# An antibody Fv against TRM112

The target is the multifunctional methyltransferase subunit TRM112 from Basidiomycota.

Target sequence, whose residues carry no prefix: MVRLITHNMLACHVKNCTKDNFPLVFSEVELVERPAPINPDFIKRFLPKLDWKALVDTARSLGDTSLPDTMPENWTDEEIQALHHVLFELHVEEGIMTCRGCGHAYPVANGIPNMLLAEHEVGR

Starting Fv, with heavy (H:) and light (L:) chains each numbered sequentially: VH: QVQLVQSGAEVKKPGASVKVSCKASGYTFTYFVIHWVRQAPGQGLEWMGRIHPGSGYTKYAPRLQDRVTMTRDTSTSTVYMELSSLRSEDTAVYYCARLDFETDNIYWGQGTTVTVSS VL: DVVMTQSPLSLPVTLGQPASISCKSSQSFQSSRGQAHLHWFQQRPGQSPRRLIYKASNRASGVPDRFSGSGSGTDFTLKISRVEAEDVGVYYCMQGLKSPVTFGQGTRLEIK

Folding the sequences together gives this model.
């Protein structure tokens, strides 16, 4: 269940990977749309935590063009619905997330991103 | 220097299986996906699937998923592709490849010729 | 599956002249800020494929500047500004965004 709200918070965590370590880039994607209950008050409070450029770029790469290039200052109901759909209703079930800086690959299997094995595998 | 070195050519009869190896060196084996791509004589490239060596997670092309198995051995930095129930149309050169398109890091093995004949 | 369709499939070219290869996809790759998920490979006779262009327009390290890529959405182009003898081979486009990974049919570039 990798949703774009989660993806917007994920960066490469390979030791000393500090340039171009965010956002991770999807490939080999199997995308599923699932309805979710909308909470406009939560969405409005969450806005300051979003990296807007990364969210828009990622959504567009997955085929959703509904978000504007810059974050709106005054949100319409239609804009909130679009953001809700992008953040919560697009699910990456399978795929690979790749760091643009170092190329490290993080698999997504059964909707679960495997972020832990990268650090373990380097140390061994 | 990144290298992918594959096992040698194989000749098989229909109905048999083949297992091709791909030994990686020059990088952290568990960080990068390895793809398998084959090419029949005079034909284009066909993606067979990929394995993530760190997790062991695989994804296979739907057309082949009933006959292909990919595994890895992290102690030898080697991935394996096994194709079962071979047919004459499986005659091809089989490539392993590290296909990281976000950084300029794309590497191909030298290819393994598999010939399936009666 | 995303179908990648190349044209032409055979491309005879006189040395020193330009060449252009088209790749069309059955699904749109929405480009964000010029980054489309379309890649180009060259395969010289008897060799493994080698990288040329990644993300539609980024030339891979060690690839001569006579090679360039462009395009977005469903339409992509590889150009060679002045064909040289070493450019003989088959050129493939590829998409890796959606599973399964798919290649174009290949374009065979020949001199003459």
């Amino acid at each position: 269940m990798v949703r774009l709200i989660t993806h917007n918070m994920l960066a490469c965590h390979v030791k000393n990977c500090t340039k171009d370590n965010f956002p991770l880039v999807f490939s080999e994607v199997e995308l599923v749309e699932r309805p979710a209950p909308i909470n406009p008050d939560f969405i409005k409070r969450f806005l300051p935590k979003l990296d807007w450029k990364a969210l828009v770029d990622t959504a567009r790469s997955l085929g959703d063009t509904s978000l504007p290039d810059t974050m709106p200052e005054n949100w319409t109901d239609e804009e909130i619905q679009a953001l809700h759909h992008v953040l919560f209703e697009l699910h990456v079930e399978e795929g690979i997330m790749t760091c643009r800086g170092c190329g490290h690959a993080y698999p997504v299997a059964n909707g679960i991103p495997n972020m832990l094995l990268a650090e373990h595998e380097v140390g061994r | 220097q990144v290298q992918l070195v594959q096992s040698g050519a194989e000749v098989k009869k229909p109905g048999a299986s083949v297992k091709v190896s791909c030994k990686a060196s020059g990088y952290t084996f568990t960080y990068f996906v390895i793809h398998w791509v084959r090419q029949a004589p005079g034909q284009g490239l066909e993606w067979m699937g990929r394995i993530h060596p760190g997790s062991g997670y695989t994804k296979y092309a739907p057309r082949l998923q009933d006959r292909v198995t990919m595994t890895r051995d992290t102690s030898t930095s080697t991935v394996y592709m096994e194709l079962s129930s071979l047919r004459s149309e499986d005659t091809a050169v089989y490539y392993c490849a590290r296909l990281d398109f976000e950084t300029d890091n794309i590497y191909w093995g030298q290819g393994t010729t598999v010939t399936v004949s009666s | 599956d995303v179908v990648m369709t190349q044209s032409p499939l055979s491309l005879p070219v006189t040395l020193g002249q330009p060449a252009s290869i088209s790749c069309k996809s059955s699904q749109s790759f929405q480009s964000s800020r010029g980054q489309a998920h379309l890649h180009w490979f060259q395969q010289r006779p008897g060799q493994s494929p080698r990288r040329l262009i990644y993300k539609a327009s980024n030339r891979a390290s060690g690839v001569p500047d006579r090679f360039s890529g462009s395009g977005s959405g469903t339409d992509f182009t590889l150009k060679i500004s002045r064909v040289e003898a070493e450019d003989v081979g088959v050129y493939y486009c590829m998409q890796g965004l959606k599973s399964p990974v798919t290649f174009g049919q290949g374009t065979r570039l020949e001199i003459k």

Every structure and binding outcome here comes from computation, and none has been measured.

## The light-chain loops and the heavy-chain aromatics

Is L:G96N predicted to help binding, hurt it, or be neutral? It helps, and is carried forward. In CDR-L3, asparagine keeps glycine's backbone hydrogen bond to target E28, while L:H37 gains a hydrogen bond to the backbone of target F26. The benefit may therefore be indirect, with the larger residue settling neighboring side chains against the target.

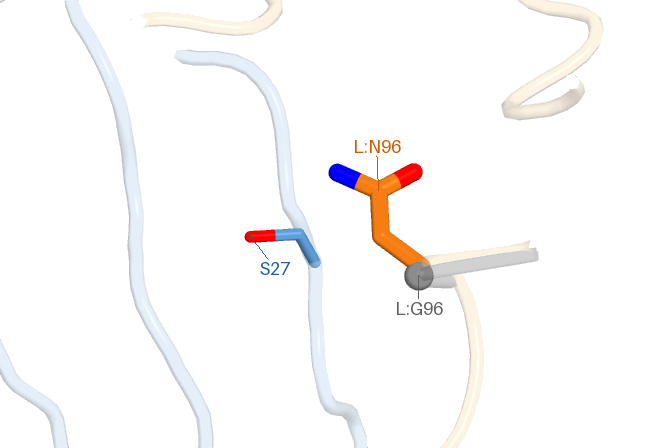
L:G96N near target S27, with the old side chain gray, the new one orange and target residues blue. Each close-up shows one of several predicted models, with close polar atoms joined by dashes; only those that persist from model to model count as bonds in the text.

How does H:Y31F/H:Y57H change predicted binding? It erodes it severely. In the best design so far, H:Y31 of CDR-H1 lies against target V14 and H104 and bonds to A105 through its backbone, while H:Y57 of CDR-H2 covers P107 and A109. The variant loses a hydroxyl at one site and has a smaller, more polar ring at the other. It cannot be placed reliably, and neither substitution can be blamed alone.

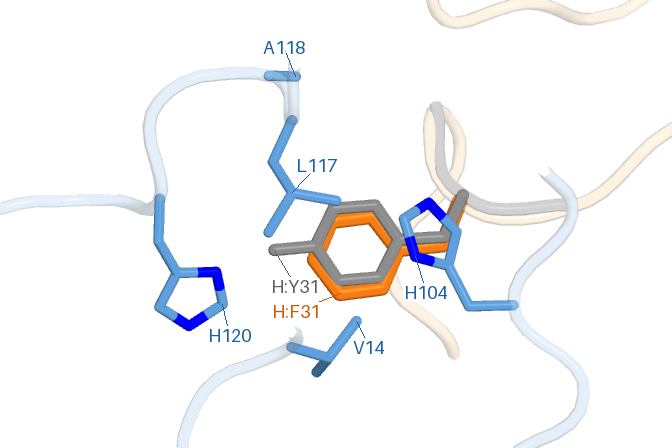
H:Y31F laid onto the earlier pose, near target V14, H104 and H120.

Does L:Q30S leave the target bound more firmly than the best design so far does? No, much less firmly, by prediction. This CDR-L1 glutamine rests against target R60 and T65, and with serine no dependable complex emerges. Serine is also polar, so the likely problem is that it is too short to engage that surface.

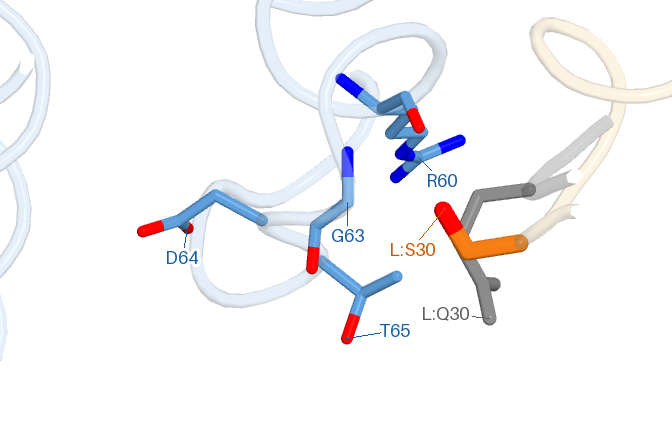
L:Q30S laid onto the earlier pose, near target R60, D64 and T65.

## Loops across both chains

Does H:Y31I/H:R50S/H:T103L/L:L97E give the target a stronger predicted partner? No, a far weaker one. Beforehand, H:Y31 touches target V14 and H104, H:R50 forms a salt bridge with E28, H:T103 meets C102, and the L:L97 backbone bonds to E28 and V29. Removing a positive charge and adding a negative one near E28 could be costly, but four substitutions and an uncertain structure leave the cause open.

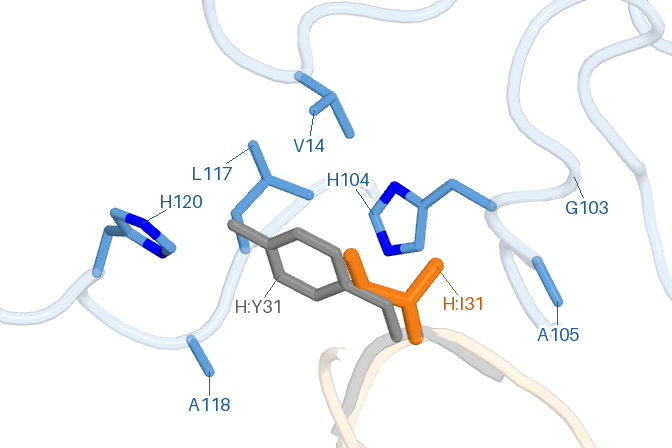
H:Y31I laid onto the earlier pose, near target V14, H104 and A105.

Is H:Y31W/L:S32K/L:R33Y/L:S99T a better binder, a worse one, or equivalent? It is predicted to be about equivalent, and is not kept. The Fv docks differently, with H:W31 against target R100 instead of V14 and H104. L:Y33 trades arginine's salt bridge with D57 for a hydrogen bond to D64 and packing around L31 and L90. L:T99 hydrogen-bonds to E30, while L:K32 only grazes the target. The new contacts seem to offset the lost ones.

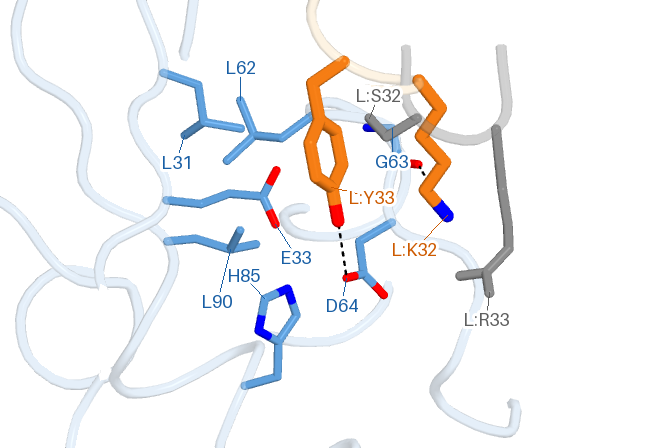
L:R33Y and L:S32K near target L31, D64 and L90, with the old binder laid onto the new pose.

Would H:R50N hurt the binder's grip? Yes, it is predicted to weaken binding greatly. The CDR-H2 arginine pairs with target E28 and leans on I96, which lies in a strand. The variant yields no trustworthy structure, but short, neutral asparagine probably cannot serve both contacts.

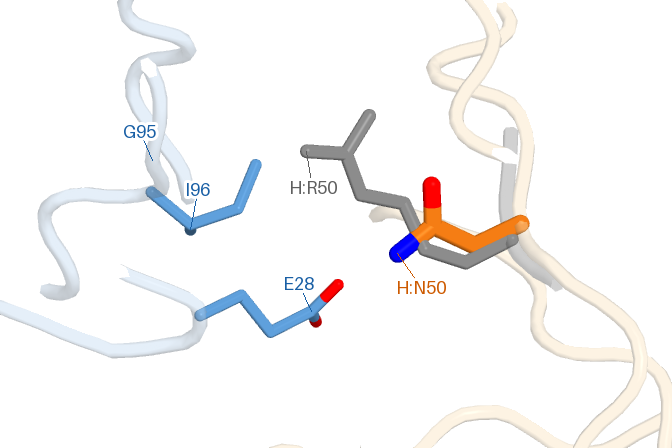
H:R50N laid onto the earlier pose, near target E28, G95 and I96.

Does H:D100P help, hurt, or make no difference? It is about neutral in the prediction, so aspartate stays. This CDR-H3 residue only brushes target G103, and proline makes no lasting contact, though L:S32 gains a hydrogen bond to target D57. Little appears to depend on the aspartate side chain.

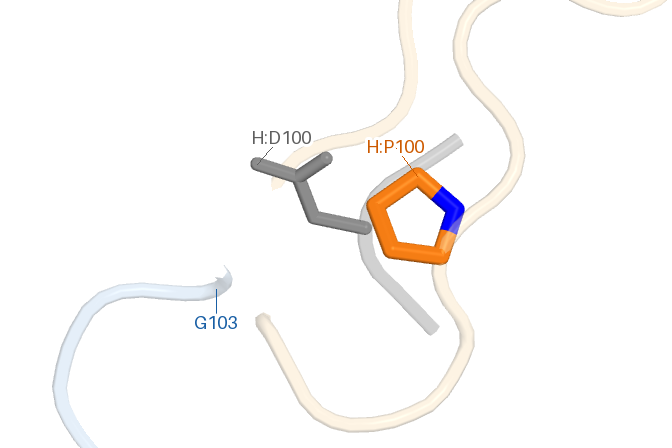
H:D100P beside target G103.

What does L:Q30V/L:H37R do to predicted binding? It erodes it sharply. These CDR-L1 substitutions replace the glutamine against target R60 and T65 and the histidine bonded to the F26 backbone, and no reliable binding mode remains. Valine may suit the polar patch poorly, or arginine may be too long for the histidine's place. The trial cannot separate these possibilities.

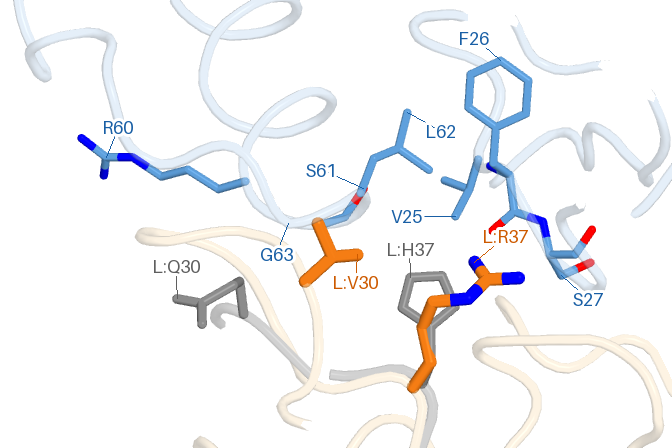
L:H37R and L:Q30V laid onto the earlier pose, near target F26, S27 and R60.

Is the target held more firmly with H:D100K/L:K98H? No, it is predicted to be held about as firmly, and neither substitution is kept. H:K100 rests on target G103, while L:H98 in CDR-L3 skims E28 and V29 as lysine did. Tolerance of a charge reversal again suggests that heavy position 100 is undemanding.

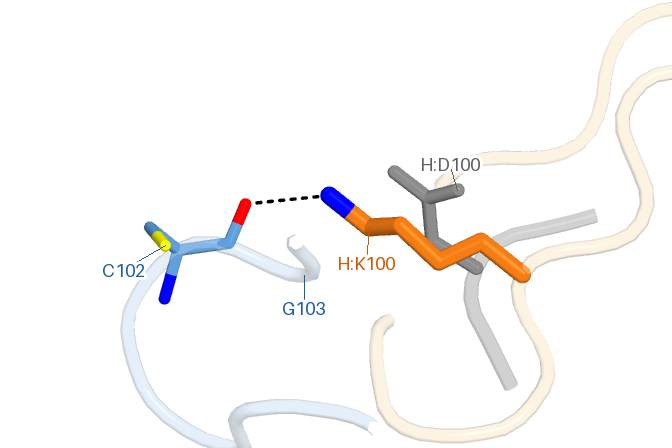
H:D100K beside target C102 and G103.

## The heavy chain along the target's strands

Does H:R50K offer the target a stronger partner than the best design so far? No, the prediction is a far weaker one. Arginine's contacts with target E28 and I96 give way to a complex that cannot be modelled with confidence. Lysine keeps the charge, so charge alone is insufficient. Arginine's flat, hydrogen-bonding end may be what fits here.

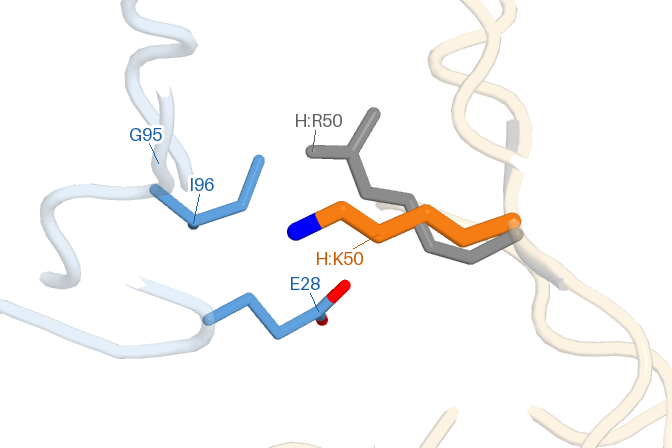
H:R50K laid onto the earlier pose, near target E28, G95 and I96.

Does H:S55M/H:E102L make a better, worse or equivalent binder? It makes a better predicted binder, and both substitutions go forward. In CDR-H3, leucine lies against target V25, T98 and R100, just as glutamate did. In CDR-H2, serine's faint contacts with P107 and N114 become a faint methionine contact with N114, which H:Y57 now also meets. Added nonpolar surface may help, but these small shifts do not show which substitution matters.

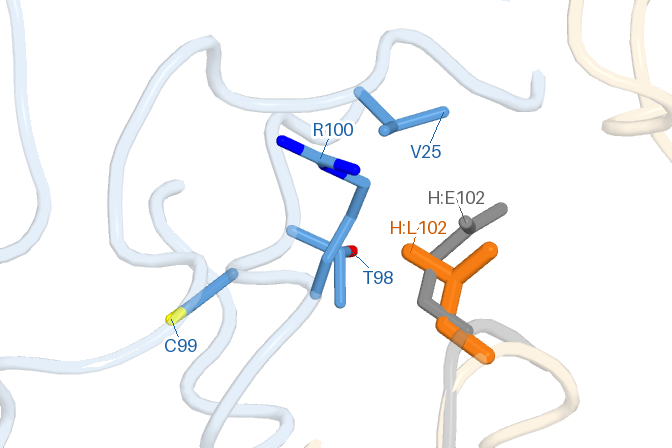
H:E102L among target V25, T98, C99 and R100.

Would H:Y31G loosen the binder's hold? No, it is expected to improve it, and the variant becomes the best design so far. Glycine gives up the ring's packing against target V14 and H104, but keeps the backbone bond to A105 and adds one from its backbone to E121. H:T28 now also reaches E121, and H:M55 meets P107 and L116. Removing the bulky ring plausibly lets CDR-H1 approach the helix carrying E121.

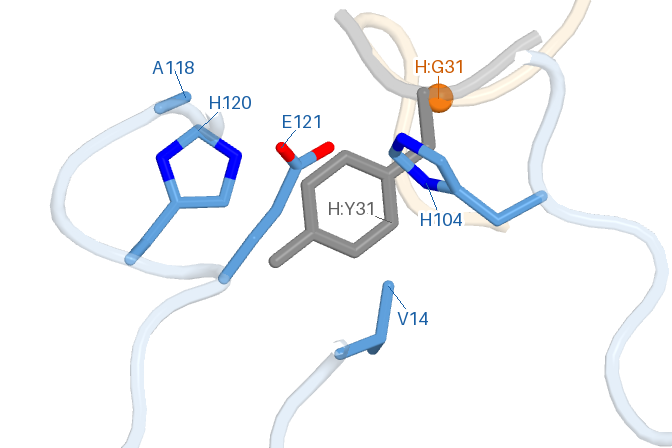
H:Y31G near target V14, H104, H120 and E121.

## Around target E28, R60 and G103

Is H:R50H/H:L102E/L:Q30D/L:K98W helpful, harmful or neutral? It is predicted to help, and all four substitutions are kept. L:W98 lies against target V29, L31 and L62, a hydrophobic patch that lysine hardly reached. L:D30 keeps glutamine's contact with R60 and adds a salt bridge to it. H:H50 hydrogen-bonds to E28 and still meets I96, so its flat ring may stand in for arginine. H:E102 returns with the same neighbors as leucine. The new packing and charge pairing are plausible contributors, but neither is tested alone.

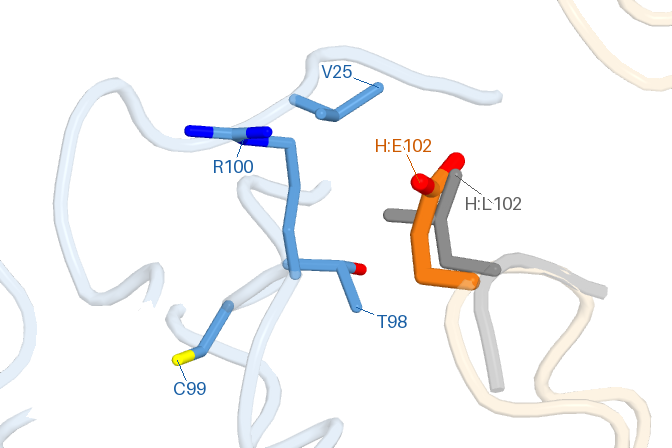
H:L102E among target V25, T98, C99 and R100.

How does H:F32Y alter predicted binding? It leaves it about as it is, so phenylalanine stays. Either CDR-H1 ring sits against target G103 and H104. Tyrosine adds a hydrogen bond to the C102 backbone, and L:R33 is no longer close to the like-charged target K53. The new bond may only repay the cost of stripping water from the hydroxyl.

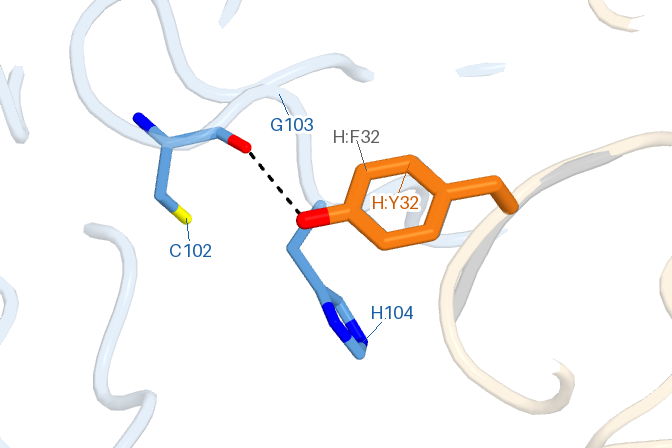
H:F32Y beside target C102, G103 and H104.

Would H:H50R/L:R33Y/L:W98K/L:S99A hurt the grip on the target? Yes, it weakens predicted binding, and is set aside. L:K98 gives up tryptophan's hydrophobic packing. L:Y33 still touches target D57 but lacks arginine's salt bridges to D57 and D69, and L:D30 loses its packing against R60. H:R50 restores the salt bridge with E28, and L:A99 retains serine's contacts. The losses at light positions 33 and 98 are the likeliest causes, though neither is isolated.

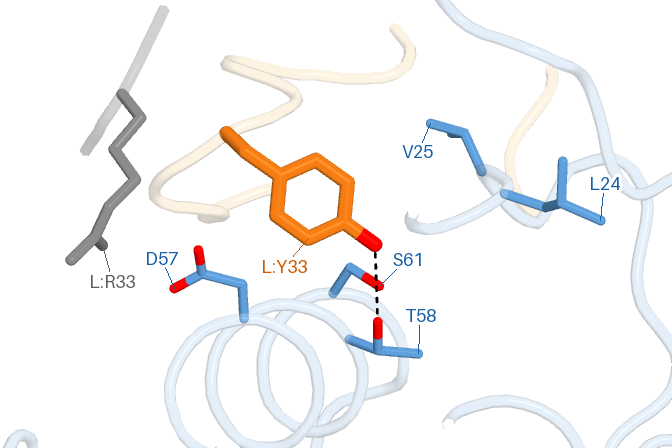
L:R33Y near target D57, T58 and S61, with the old binder laid onto the new pose.

## The whole interface

The best design overall comes from trial 13 and is predicted to bind far better than the start. It carries H:Y31G/H:R50H/H:S55M/L:Q30D/L:G96N/L:K98W.

Its sequence: VH: QVQLVQSGAEVKKPGASVKVSCKASGYTFTGFVIHWVRQAPGQGLEWMGHIHPGMGYTKYAPRLQDRVTMTRDTSTSTVYMELSSLRSEDTAVYYCARLDFETDNIYWGQGTTVTVSS VL: DVVMTQSPLSLPVTLGQPASISCKSSQSFDSSRGQAHLHWFQQRPGQSPRRLIYKASNRASGVPDRFSGSGSGTDFTLKISRVEAEDVGVYYCMQNLWSPVTFGQGTRLEIK

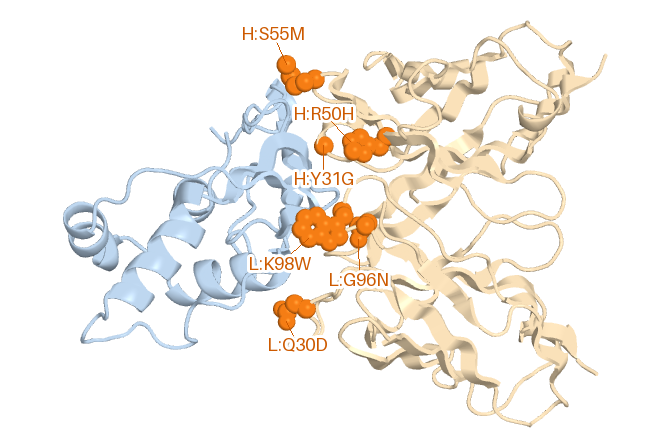
The final complex, with the target pale blue, the binder pale orange and side chains that differ from the start as orange spheres.

The predictions favor a binder anchored by backbone hydrogen bonds, from CDR-L3 to target E28 and V29 and from CDR-H1 to target A105. On the heavy chain, they favor glycine at position 31 and a flat hydrogen-bond donor, arginine or histidine, at position 50 against E28 and I96. Rings at H:F32, H:H52 and H:Y57 cover the target from G103 to A109, while heavy positions 100 and 102 appear more tolerant.

On the light chain, the predictions favor asparagine at position 96. With less certainty, because the evidence comes from combined substitutions, they also favor aspartate at 30 facing target R60, arginine at 33 facing D57 and D69, histidine at 37 bonded to F26, and a large aromatic at 98 over V29, L31 and L62. The clearest things to avoid are asparagine or lysine at heavy position 50 and serine at light position 30, each of which alone causes a large predicted loss of binding.